Student: How can a nanobody grip a helical surface crowded with acids and lysines, with only a few nonpolar side chains among them? My target is a PhoU domain-containing protein from a Candidatus Bathyarchaeota archaeon.

Target: MTLSDLEDMPSIIKEMGEKALKMISLSITSLRTHDSQLAEKVAQMEKEVDEMYFDFLDKLIEKANITIKCAVSSILIVRYLERIADHATYICESIIYIVTGQKVILR

Starting nanobody: EVQLVESGGGLVQAGGSLRLSCVASGISLRYNTMAWYRQPPGNERDWVATIRGREIDYADSVKGRFTVSRDNAKNTLYLQMNSLEPEDTATYYCWDDFKEIWGQGTLVTVSS

The two are predicted to dock like this:
Amino acid sequence: MTLSDLEDMPSIIKEMGEKALKMISLSITSLRTHDSQLAEKVAQMEKEVDEMYFDFLDKLIEKANITIKCAVSSILIVRYLERIADHATYICESIIYIVTGQKVILR
Amino acid sequence: EVQLVESGGGLVQAGGSLRLSCVASGISLRYNTMAWYRQPPGNERDWVATIRGREIDYADSVKGRFTVSRDNAKNTLYLQMNSLEPEDTATYYCWDDFKEIWGQGTLVTVSS
């Protein structure tokens, strides 16, 4: 499998990865500082990663010249990135509860 | 390298219209929270509008006159400004919330 088989989709994977990494960093900062506004920024970024994930799947389904091996590997990569982003929001739900006393679901 | 470049500013008479463009390179705008700000001469930078996915929020002072749109194929954010007033005179800036970067701005002058 090569990333060239995906045409312009490797940039989507890179952007998902960068956003997921920033979400982890911001969630840790939010935890350390009890910053609920920062936690809400992470929640917005999770929605953005979620959109990237589903758009990636849609684009992959429409590819005519992709091998099964490349497709499966690509799906696994973006699924893991989505799972990373999702876990960052669990941290943020706890922060909001600590700060406000209200239990929220950010996913 | 990631860049935002605004264009479309200029001199316009009150009541007129302008469309500003913000072209991004090095990132895709589609998935990012983006915003327009403006800095009137001698004043601080004021929020104008924010786009988050399909949701768009506007400052009260521009609601009904300004419209934000995004062209993902051209990787461009637009600000359509109608019914311009002298108070709209400012340098307009594009902001990408993910990369936390500004464009260099485009000057809009509204004459009475």
């Amino acid at each position: 499998m090569t990333l060239s088989d995906l045409e312009d989709m490797p940039s989507i994977i890179k952007e998902m990865g960068e956003k997921a990494l920033k979400m982890i960093s911001l969630s840790i900062t939010s935890l350390r500082t009890h910053d609920s506004q920062l936690a809400e920024k992470v929640a917005q970024m999770e929605k953005e990663v979620d959109e990237m994930y589903f758009d990636f799947l849609d684009k992959l389904i429409e590819k005519a010249n992709i091998t099964i091996k490349c497709a499966v590997s690509s799906i696994l990569i973006v699924r893991y990135l989505e799972r990373i982003a999702d876990h960052a929001t669990y941290i943020c739900e706890s922060i909001i509860y600590i700060v406000t006393g209200q239990k929220v679901i950010l996913r | 390298e990631v860049q935002l470049v605004e264009s479309g500013g200029g001199l316009v008479q009150a009541g007129g219209s302008l469309r500003l463009s913000c072209v991004a390179s090095g990132i895709s705008l589609r998935y990012n929270t983006m915003a327009w700000y403006r800095q009137p001469p001698g004043n601080e930078r004021d929020w104008v509008a924010t786009i988050r996915g399909r949701e768009i929020d506007y400052a009260d002072s521009v609601k009904g006159r300004f419209t934000v749109s995004r062209d993902n194929a051209k990787n461009t954010l637009y600000l359509q400004m109608n019914s311009l007033e002298p108070e709209d005179t400012a340098t307009y800036y594009c902001w990408d919330d993910f990369k936390e970067i500004w464009g260099q701005g485009t000057l809009v002058t509204v004459s009475s």

Tutor: It has to satisfy the charges it covers and find what hydrocarbon it can. All structures and outcomes here come from computational prediction, not measurement. Numbering runs sequentially along each chain, without an antibody scheme. Each round alters the parent sequence, the best nanobody so far.

Student: Is S28F, in CDR1, a gain, a loss or neutral for binding?

Tutor: A predicted gain, and it enters the parent sequence. Serine only grazes the target's E15. Phenylalanine lies against the target's S11, I12 and E15, with a backbone hydrogen bond to E15, which the binder's F98 now also touches. The ring probably helps by covering nonpolar surface that serine cannot reach.

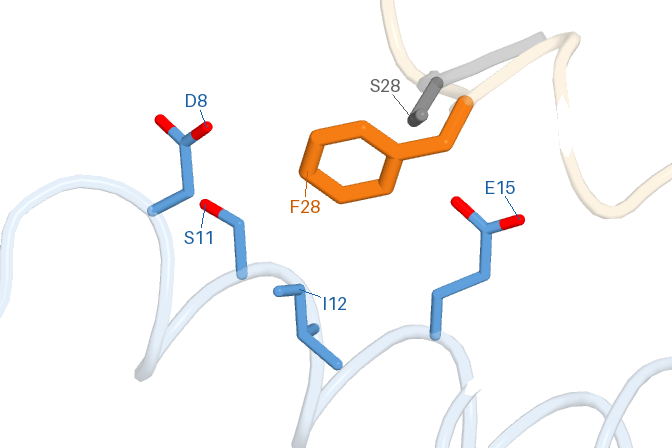
S28F beside the target's D8, S11, I12 and E15, with the old side chain gray, the new one orange and target residues blue. In every panel, a dashed line is a polar contact in that particular model; the text follows the consensus of the predictions, so the two can differ.

Student: What does Y31F+N32I+T33D+D97F do to affinity?

Tutor: It lowers predicted affinity sharply, leaving no reliable pose. In CDR1, the parent's Y31, N32 and T33 hydrogen-bond to the target's D55, K19 and E48 respectively, while D97 in CDR3 pairs with the target's K41. All those polar side chains change together, so none can be singled out.

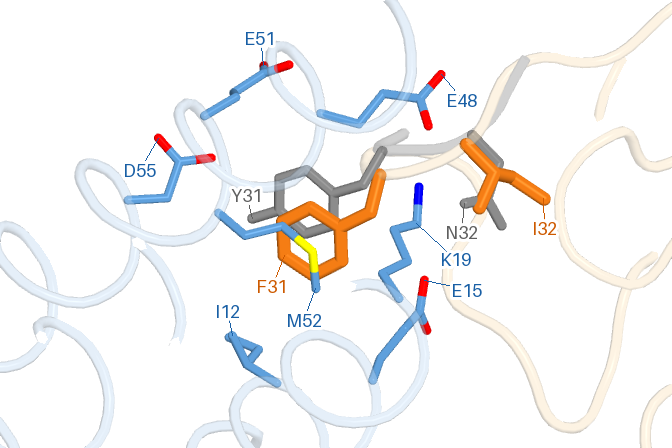
Y31F and N32I, laid onto the parent's pose, near the target's K19, E48, M52 and D55.

Student: G53L, in CDR2: keep or toss?

Tutor: Keep; predicted binding improves. Glycine makes no lasting contact, whereas leucine rests against the target's K47, E48 and E51, plausibly using the hydrocarbon stems of these charged residues. The binder's R54 also gains a salt bridge to E51, though F98 loses its touch on the target's E15.

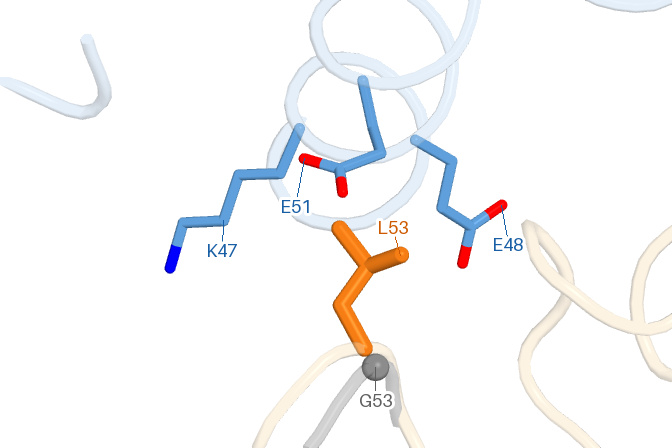
G53L with the target's K47, E48 and E51.

Student: Does Y31A+L53I+R54F+F98L reduce affinity?

Tutor: Yes, greatly, according to the model, which cannot place this variant with confidence. It removes the aromatic rings at binder positions 31 and 98, reshapes the new leucine and gives up R54's bridge to the target's E51. Any of these could contribute.

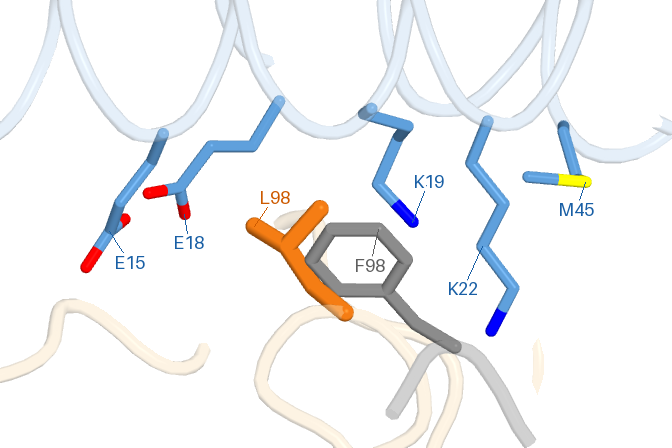
F98L among the target's E15, E18, K19, K22 and M45.

Student: Could R52K, in CDR2, give a tighter hold?

Tutor: No, the predicted hold stays similar, and the parent sequence retains arginine. Both side chains lean on the target's Q44, suggesting that either long, basic residue can serve.

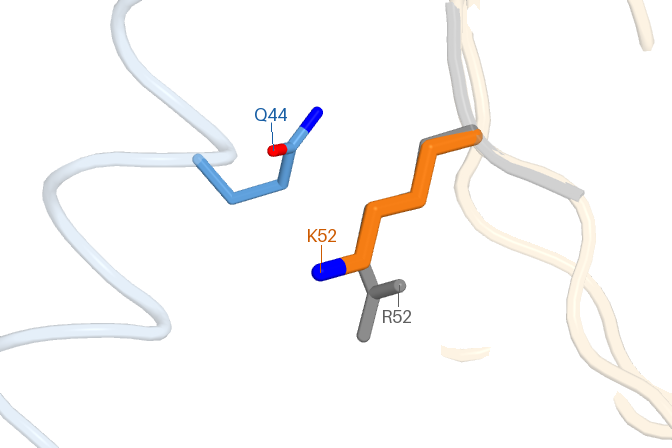
R52K next to the target's Q44.

Student: How would you label F98I, in CDR3?

Tutor: A large predicted loss, with no trustworthy pose. Phenylalanine contacts the target's E18, K19, K22 and M45, and its backbone hydrogen-bonds to K22. Isoleucine is also hydrophobic, but shorter and branched near the backbone, so it probably cannot cover the methionine and surrounding stems as a flat ring does.

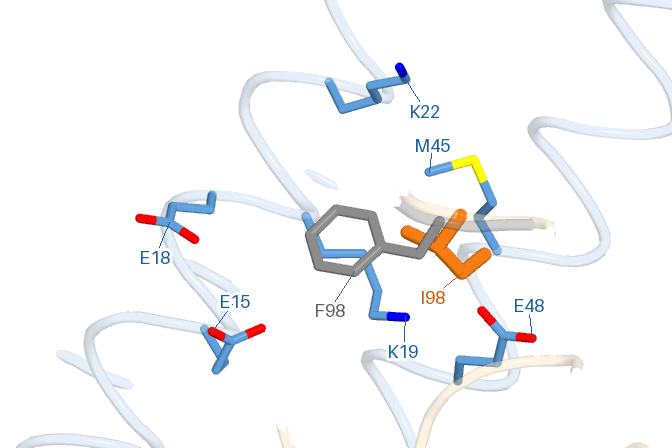
F98I with the target's E18, K19, K22 and M45.

Student: What happens to affinity with Y31R?

Tutor: Predicted affinity falls steeply, and the pose becomes uncertain. Tyrosine sits against the target's E51, M52 and D55 and hydrogen-bonds to D55. Arginine might seem suited to those acids, but its charge apparently cannot replace a ring beside the methionine.

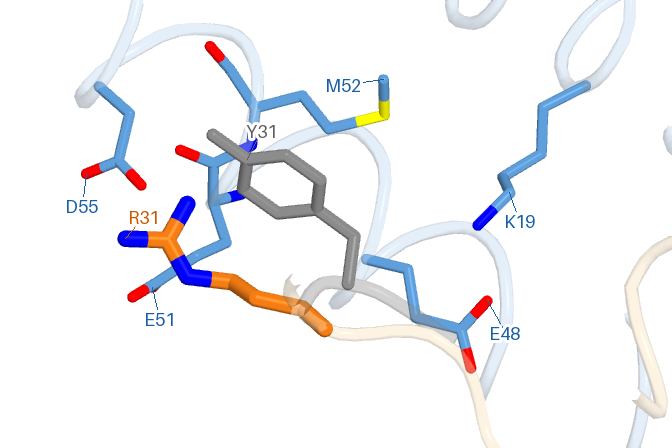
Y31R, laid onto the parent's pose, near the target's E51, M52 and D55.

Student: And Y31K, keep or toss?

Tutor: Toss; predicted binding is far worse, again without a dependable pose. Lysine offers a flexible chain and a positive tip, which seem poor substitutes for tyrosine's broad face against the target's M52.

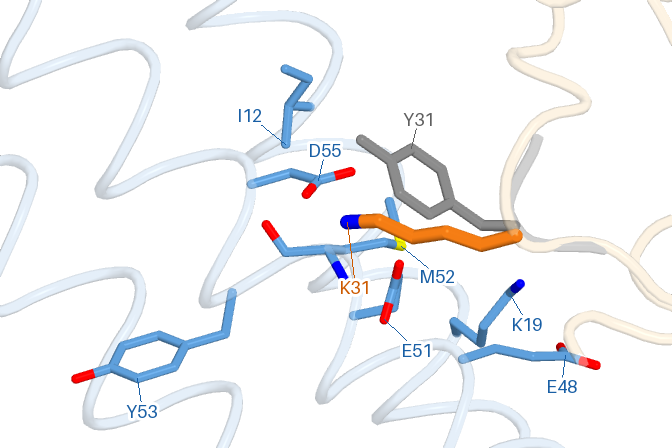
Y31K, laid onto the parent's pose, near the target's E48, E51, M52 and D55.

Student: Does Y31V weaken binding?

Tutor: Yes, heavily, in the prediction. Valine touches the target's E48, E51 and M52 but loses tyrosine's contact and hydrogen bond with D55. Although the binder's R30 gains contact with E51, other links disappear: T33's backbone bond to the target's E48, R52's contact with Q44 and E100's bridge to K41. A small nonpolar residue here seems to unsettle the wider interface.

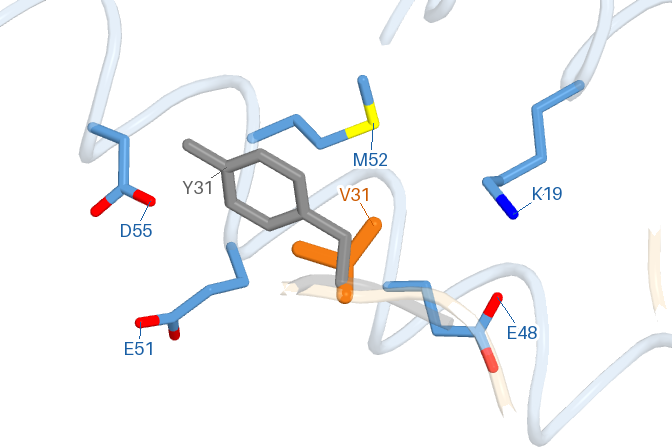
Y31V with the target's E48, E51, M52 and D55.

Student: Could I27Y+R54K+D97L+K99L tighten the grip?

Tutor: No, the predicted grip is much looser, and no convincing pose emerges. The parent's I27 touches the target's E15, while R54, D97 and K99 form salt bridges to the target's E51, K41 and E18. Leucines cannot make such pairs, which may matter, but this round does not separate the causes.

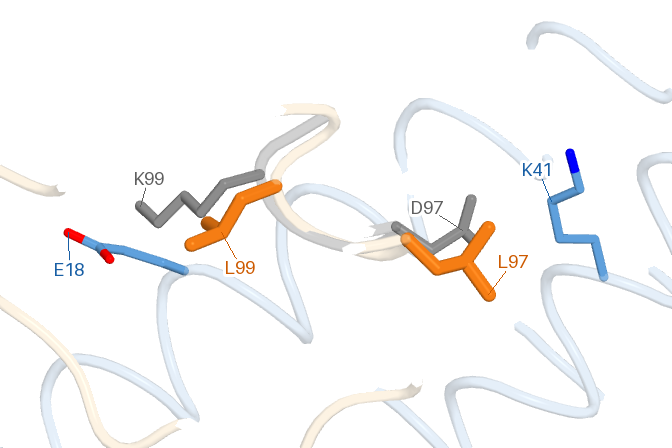
D97L and K99L near the target's K41 and E18.

Student: Is F28H+Y31D+R52K+R54P a gain, a loss or neutral?

Tutor: A large computed loss, with the binding arrangement unresolved. R52K is neutral alone, so suspicion falls on the others. Histidine is more polar beside the target's I12, aspartate puts an acid by the target's E51 and D55, and proline cannot bridge to E51.

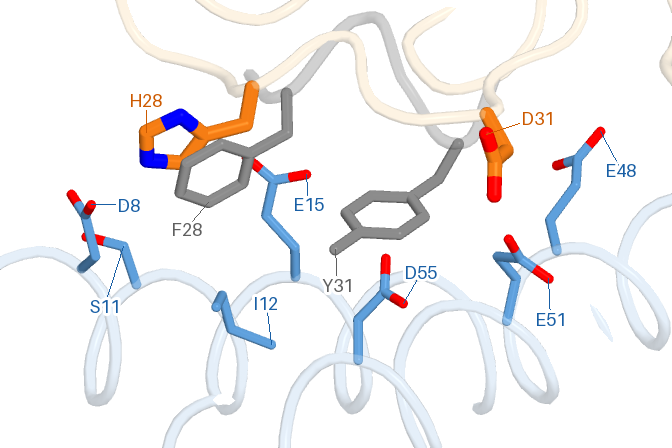
F28H and Y31D, laid onto the parent's pose, near the target's I12, E15, E51 and D55.

Student: What does L53E do to affinity?

Tutor: It lowers it greatly in the model, and no firm pose remains. Glutamate could in principle pair with the target's K47, but leucine's other neighbours there are E48 and E51. Repulsion and lost nonpolar contact are likely explanations.

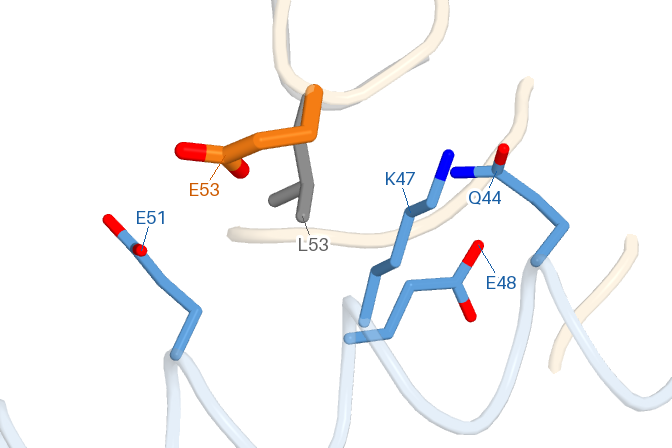
L53E, laid onto the parent's pose, by the target's K47, E48 and E51.

Student: T33Y: keep or toss?

Tutor: Toss; predicted binding worsens markedly. Threonine hydrogen-bonds to the target's E48 through both backbone and side chain. Tyrosine merely brushes E48, and renewed contact between the binder's F98 and the target's E15 does not compensate. The ring is probably too bulky for that close polar fit.

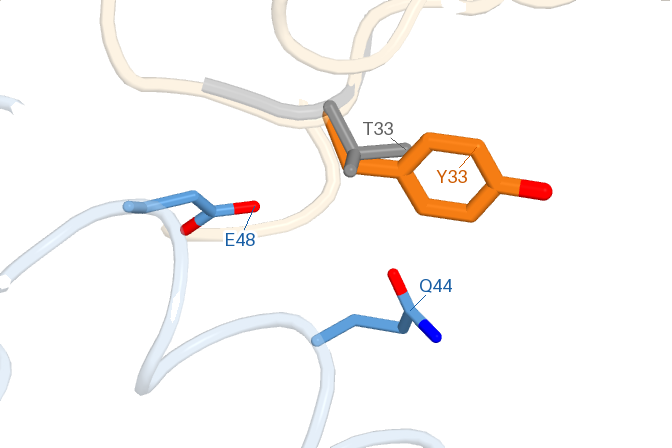
T33Y beside the target's Q44 and E48.

Student: Does N32K reduce affinity?

Tutor: Yes, the predicted drop is large, and the model settles on no clear pose. Asparagine hydrogen-bonds to the target's K19. Lysine cannot accept that bond and would probably bring two positive charges together.

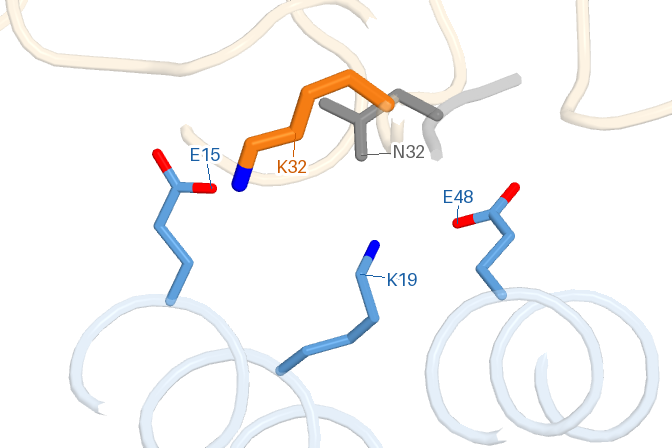
N32K near the target's E15, K19 and E48.

Student: Could I27F+R30K+E55K+K99Y give a tighter hold?

Tutor: Yes, a tighter predicted hold, and all four join the parent sequence. F27 only skims the target's E15, where isoleucine packed. K30 keeps arginine's bridge to the target's D55 but not to E51. Binder position 55, in CDR2, makes no stable contact either way. Y99 hydrogen-bonds to the target's E18 in place of a salt bridge, and the binder's E100 loses its bridge to K41. These contacts do not explain the gain, and no single substitution can take the credit.

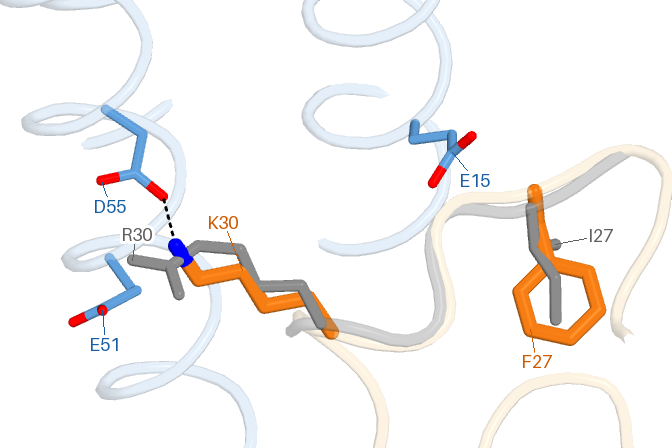
R30K and I27F with the target's E15, E51 and D55.

Student: Gain, loss or neutral for Y31E?

Tutor: A large predicted loss, with no credible pose. The parent's tyrosine contacts the target's E51, M52 and D55, hydrogen-bonding to D55 and, through its backbone, to K19. Glutamate gives up the ring, as every replacement tested alone here does, and probably adds repulsion from the acids.

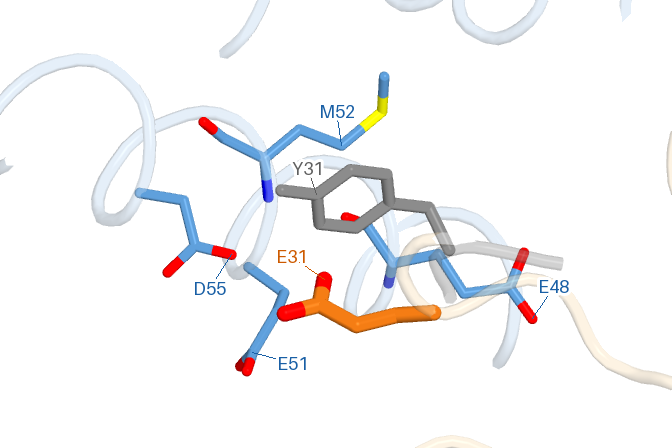
Y31E, laid onto the parent's pose, near the target's E48, E51, M52 and D55.

Student: Which design comes out best overall?

Tutor: The one carrying I27F+S28F+R30K+G53L+E55K+K99Y. It is predicted to bind far better than the starting nanobody, with a confidently modelled interface.

Final nanobody: EVQLVESGGGLVQAGGSLRLSCVASGFFLKYNTMAWYRQPPGNERDWVATIRLRKIDYADSVKGRFTVSRDNAKNTLYLQMNSLEPEDTATYYCWDDFYEIWGQGTLVTVSS

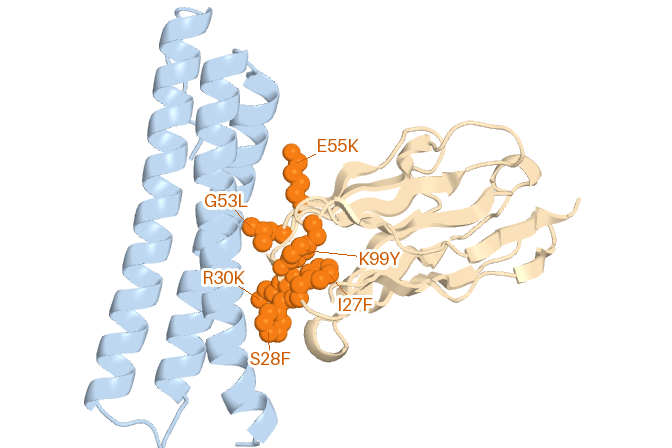
The whole final complex, with the target pale blue, the binder pale orange and side chains that differ from the start as orange spheres.

Student: So what does this target want from a binder?

Tutor: The predictions favor nonpolar contact framed by matched polar partners. They favor binder Y31 at the target's M52 and D55, F98 at M45 and its neighbouring lysines, F28 at I12, and L53 along the stems of K47, E48 and E51. Compact hydrogen bonders suit binder positions 32 and 33, with asparagine facing the target's K19 and threonine facing E48.

Around these, the binder's K30, R54, D97 and E100 pair with the target's D55, E51, K41 and K22, though their individual worth is untested. Binder position 52 accepts arginine or lysine. The predictions argue against charged or small residues at binder position 31, isoleucine at 98, an acid at 53, lysine at 32 and a bulky ring at 33.